The target is the bacterial GlcG protein.

Target sequence: MKRLLLAITAGALSFAAQAQVPQYGNSVNLEQAKKAIAAGQAEARKNGWPVAIAILDTSGNLVAYEKMDNTQTASIQVAIDKGKSAAIYRRPTKVFEDIVAKGGAGLRVMNLRDASVVDGGLPIVVDGKVIGGIGVSGVAGDQDGVVAKAGADALK

Starting minibinder sequence: GFADLPPRVQRMFVEFMAEVIGDMIFLGELLAKRPDFTDEEKRRMQRRVLENYKEAVLEDFAEALAGESPRVQEIVRELAIAVFAPLARQIN

All structures and outcomes here are computational predictions, with nothing measured in the lab.

Relative to the starting design, the first incumbent, the binder substitutions Leu31→His + Arg48→Lys are predicted to strongly disfavor complex formation. Leu31, in helix 1, rests against target Met110, while Arg48, in helix 2, forms salt bridges with target Glu97 and Asp98 and touches Ala101. The candidate yields no reliable pose, so the loss cannot be assigned to either substitution.

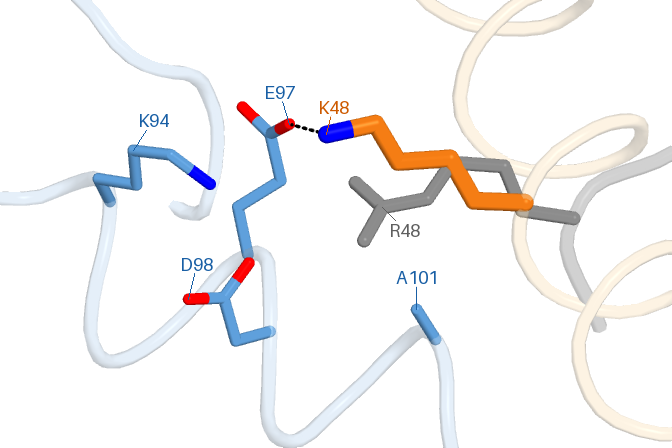
Arg48→Lys is shown with the old side chain in gray, the new one in orange, and target Lys94, Glu97, Asp98 and Ala101 in blue. Dashes in these pictures mark polar contacts in a single prediction; the text counts only contacts that most of the models share.

With Val20→Asp + Phe26→Leu, predicted binding stays put. In helix 1, Asp20 adds a salt bridge to target Arg3, and Leu26 keeps the contact that phenylalanine makes with target Leu107, suggesting that either hydrophobic side chain can serve. Neither substitution is kept.

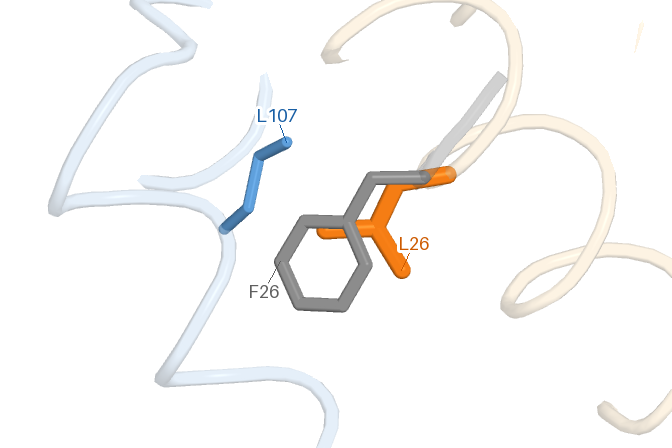
Phe26→Leu is shown beside target Leu107.

The predicted affinity of the Leu30→Ser candidate, set against the incumbent, comes out ahead. Leu30, in helix 1, contacts target Leu107 and Met110, whereas serine keeps only Met110. A smaller side chain may let the helix settle more comfortably against this hydrophobic patch. Binder Asp36 also moves away from the like-charged target Asp81. This candidate becomes the incumbent.

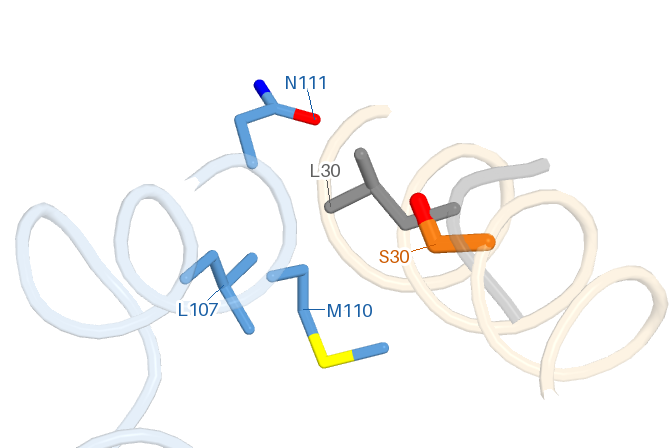
Leu30→Ser is shown with target Leu107, Met110 and Asn111.

When Ser30→Trp + Arg48→Val is introduced, modelled binding is greatly weakened. No dependable complex emerges, and the incumbent stands. Tryptophan may crowd target Met110, and valine cannot replace arginine's salt bridges to target Glu97 and Asp98, but the two effects are not separated.

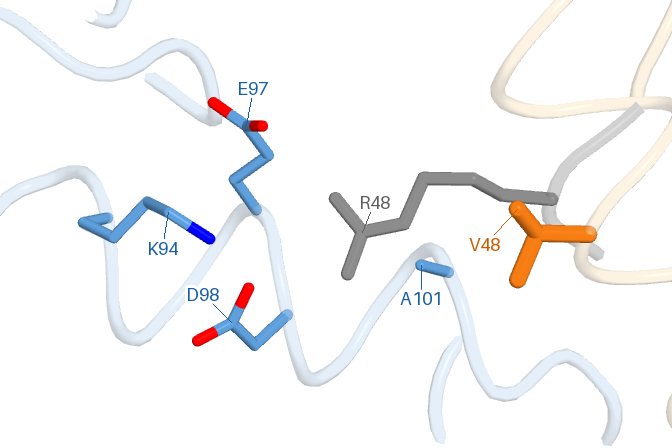
Arg48→Val is shown with target Lys94, Glu97, Asp98 and Ala101.

For Glu19→Val + Glu59→Asp, predicted binding is flat. Although Glu19 pairs with target Arg3 in the starting design, neither position holds a persistent contact in the incumbent or the candidate, which fits the neutral result. Both substitutions are dropped.

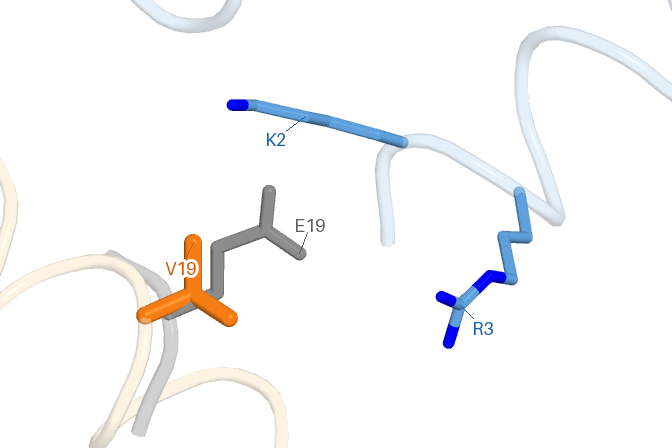
Glu19→Val is shown with target Lys2 and Arg3.

Relative to the incumbent, Glu41→Ile + Glu59→Asp is expected to strongly disfavor complex formation. Glu41, in helix 2, hydrogen-bonds to the backbone of target Gly141, whereas the candidate cannot be placed with confidence and is set aside. Because Glu59→Asp is tolerated in the previous candidate, the branched, nonpolar Ile41 is the likelier cause.

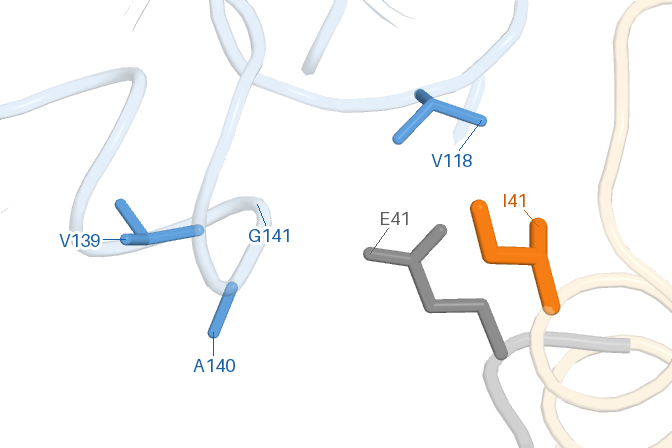
Glu41→Ile is shown with target Val118, Val139, Ala140 and Gly141.

With Tyr53→Leu, computed binding holds about level. Tyr53, in helix 2, lies against target Gly103 and hydrogen-bonds to the backbone of Gly104. Leucine contacts target Leu4 instead, while binder Asp23 picks up a hydrogen bond to the Gly104 backbone, which may compensate. The incumbent retains tyrosine.

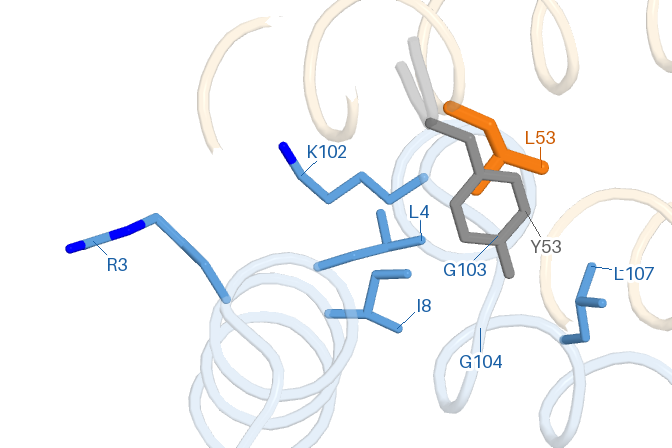
Tyr53→Leu is shown with target residues including Leu4, Gly103 and Gly104.

The modelled affinity of the Phe37→Met + Glu41→Ser candidate exceeds the incumbent's. In the loop between helices 1 and 2, flexible Met37 preserves phenylalanine's contacts with target Val117 and Val118. Ser41 gives up the hydrogen bond to target Gly141 and only grazes Val118, so that bond appears dispensable. The smaller side chains may fit better here, though neither can be credited alone, and the gain comes despite binder Asp36 again nearing target Asp81. Both are carried forward.

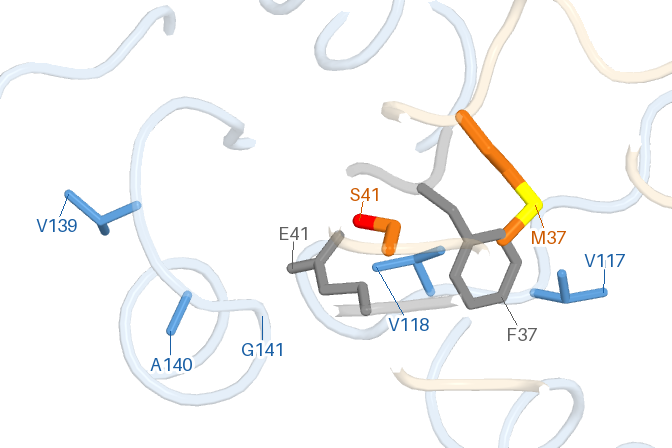
Phe37→Met + Glu41→Ser is shown with target residues including Val117, Val118 and Gly141.

Introducing Phe16→Asn + Asp23→Leu sharply weakens predicted binding. In helix 1, Asp23 lies against target Leu107, whereas Leu23 only brushes target Leu4. Position 16 has no lasting target contact in either form, although a polar asparagine could disturb the binder's own packing. Either change may be responsible, and a new salt bridge from binder Glu63 to target Arg3 does not offset the loss. The candidate is discarded.

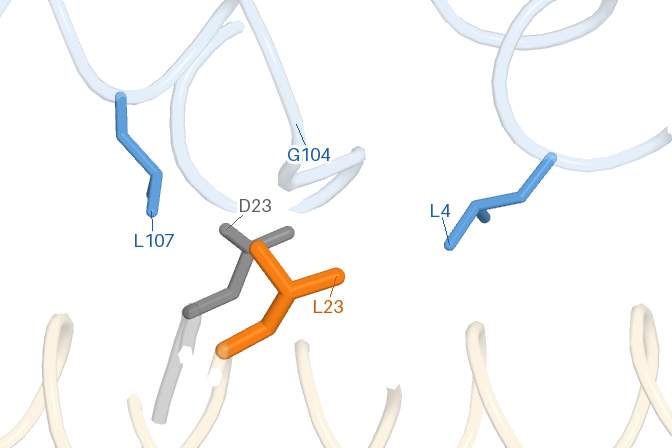
Asp23→Leu is shown with target Leu4, Gly104 and Leu107.

For Phe16→Val + Glu55→Lys, computed binding is up. Neither position, in helices 1 and 2 respectively, engages the target steadily before or after. Binder Tyr53 gains a contact with target Leu4, but the contacts offer no clear explanation. The pair joins the incumbent.

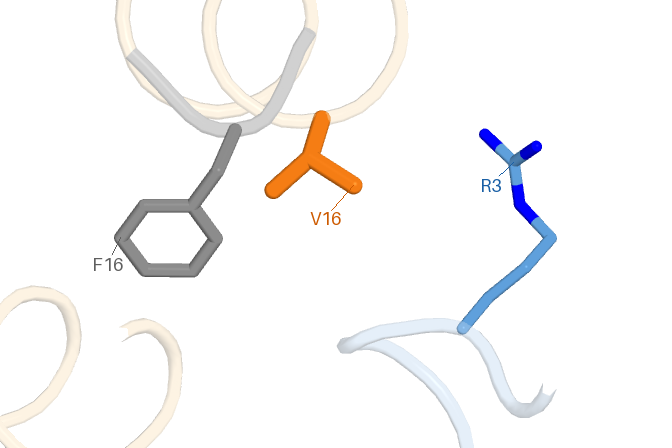
Phe16→Val is shown with target Arg3.

Relative to the incumbent, Ala56→Gly + Phe61→Arg is predicted to leave complex formation essentially unaffected. Ala56 and Phe61, in helix 2, only skim target Leu4 and Met1 respectively, and their replacements make no regular contact. These glancing interactions seem to contribute little, and the incumbent is unchanged.

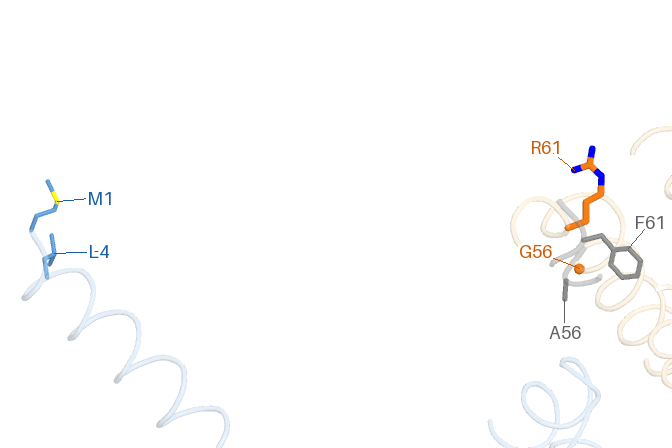
Ala56→Gly + Phe61→Arg is shown with target Met1 and Leu4.

With Glu15→Asp + Met45→Ile, modelled binding drops steeply. Met45, in helix 2, fits against target Glu97, Val100 and Ala101, while isoleucine scarcely reaches Val100 and Val117. Position 15 makes no steady contact either way, so losing methionine's long, unbranched side chain is the more plausible cause, though it is not tested alone. Neither substitution is retained.

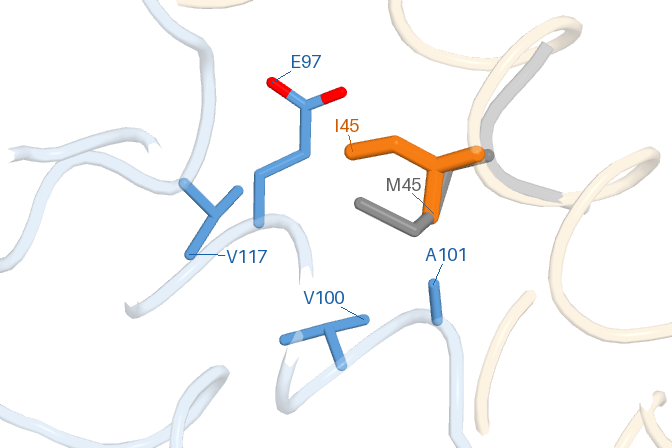
Met45→Ile is shown with target Glu97, Val100, Ala101 and Val117.

The predicted affinity of the Pro35→His + Asp36→Phe candidate comes out ahead of the incumbent's. In the binder loop, Asp36 makes only marginal contact with target Val78, Asp81 and Ser116. Phe36 packs against Gln77 and Asp81 on a target helix, placing a broad, neutral ring where an acid lay near another acid. Elsewhere, binder Phe26 gains target Met110, and binder Tyr53 loses target Leu4. His35 has no stable target contact, but removing proline may reshape the loop, so either substitution could contribute. Both are adopted.

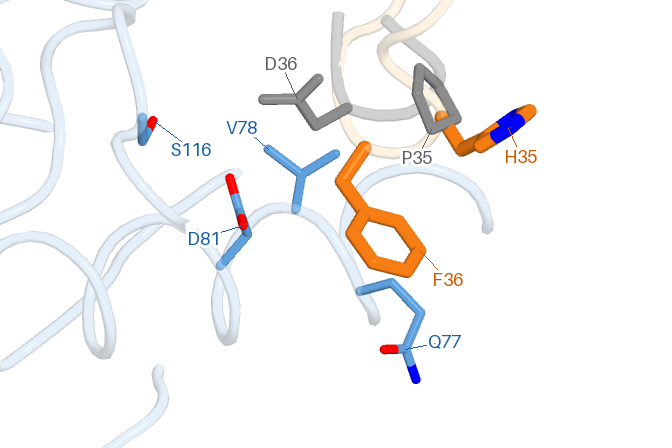
Pro35→His + Asp36→Phe is shown with target Gln77, Val78, Asp81 and Ser116.

When Ser41→Phe is introduced, expected binding is much weaker. The ring reaches target Glu97 and Val118, where serine only grazes Val118, and other binder residues gain contacts with target Leu4 and Asn111. However, binder Leu27, Phe36 and Met37 lose target Met110, Asp81 and Val117 respectively. Bulk at position 41 probably shifts the binder out of its fit, and serine stays.

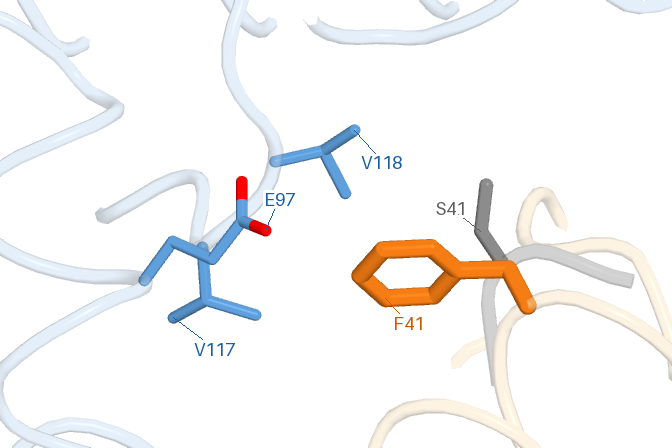
Ser41→Phe is shown with target Glu97, Val117 and Val118.

For Tyr53→Ile, predicted binding is down. Isoleucine loses the hydrogen bond to the target Gly104 backbone and keeps only faint contact with Gly103, although binder Val49 gains target Val100. Unlike leucine at this position, it brings neither a contact with target Leu4 nor a replacement hydrogen bond, which may explain the difference. The incumbent stands.

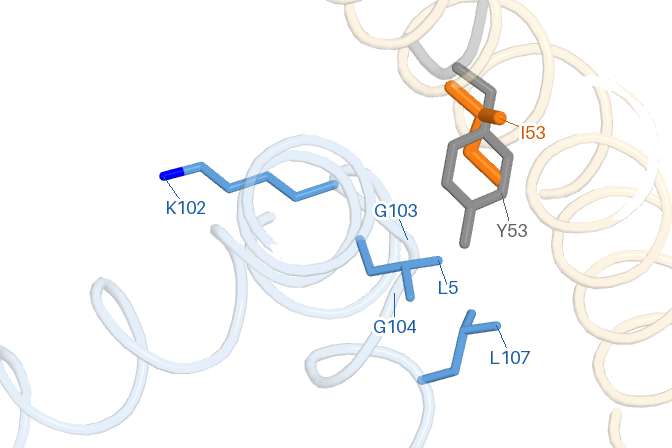
Tyr53→Ile is shown with target residues including Lys102, Gly103 and Gly104.

The best design overall carries Phe16→Val + Leu30→Ser + Pro35→His + Asp36→Phe + Phe37→Met + Glu41→Ser + Glu55→Lys. Its interface is confidently modelled, and its predicted binding ranks far above that of the starting design.

Final sequence: GFADLPPRVQRMFVEVMAEVIGDMIFLGESLAKRHFMTDESKRRMQRRVLENYKKAVLEDFAEALAGESPRVQEIVRELAIAVFAPLARQIN

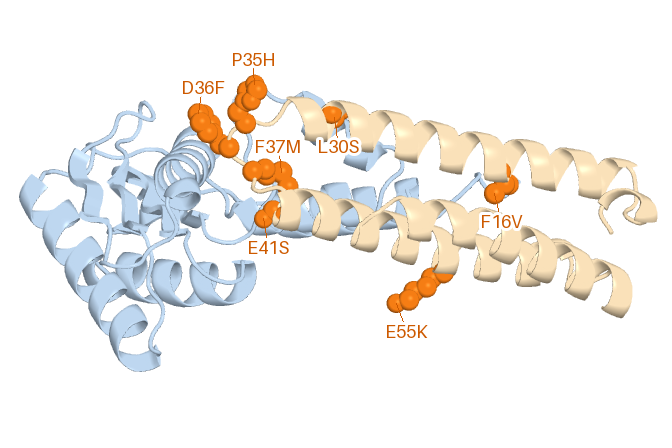
The final complex is shown with the target in pale blue, the binder in pale orange, and the side chains that differ from the start as orange spheres.

Against GlcG, the predictions favor a binder that covers target Leu107 and Met110 with hydrophobic helix 1 side chains at positions 26, 27 and 31, alongside Asp23 and a small residue such as serine at 30. In the binder loop, Arg34 hydrogen-bonds to the backbone of target Met110 and Ala115. The favored loop also places an aromatic residue at 36 against target Gln77 and Asp81, and methionine at 37 against target Val117 and Val118, though each preference rests on a paired substitution.

Along helix 2, the favored arrangement has a small Ser41, a long Met45 reaching target Val100 and Ala101, and Arg48 pairing with target Glu97 and Asp98. Binder Val49 and Asn52 hold target Ala101 through packing and a backbone hydrogen bond. At position 53, tyrosine suits the target's Gly103 and Gly104, and leucine is tolerated.

The predictions argue most directly against phenylalanine at 41 and isoleucine at 53. Paired substitutions also caution against isoleucine at 41 or 45, tryptophan at 30, histidine at 31, leucine at 23, asparagine at 16 and replacing Arg48. Added contacts with the target's N-terminal residues bring no consistent predicted benefit.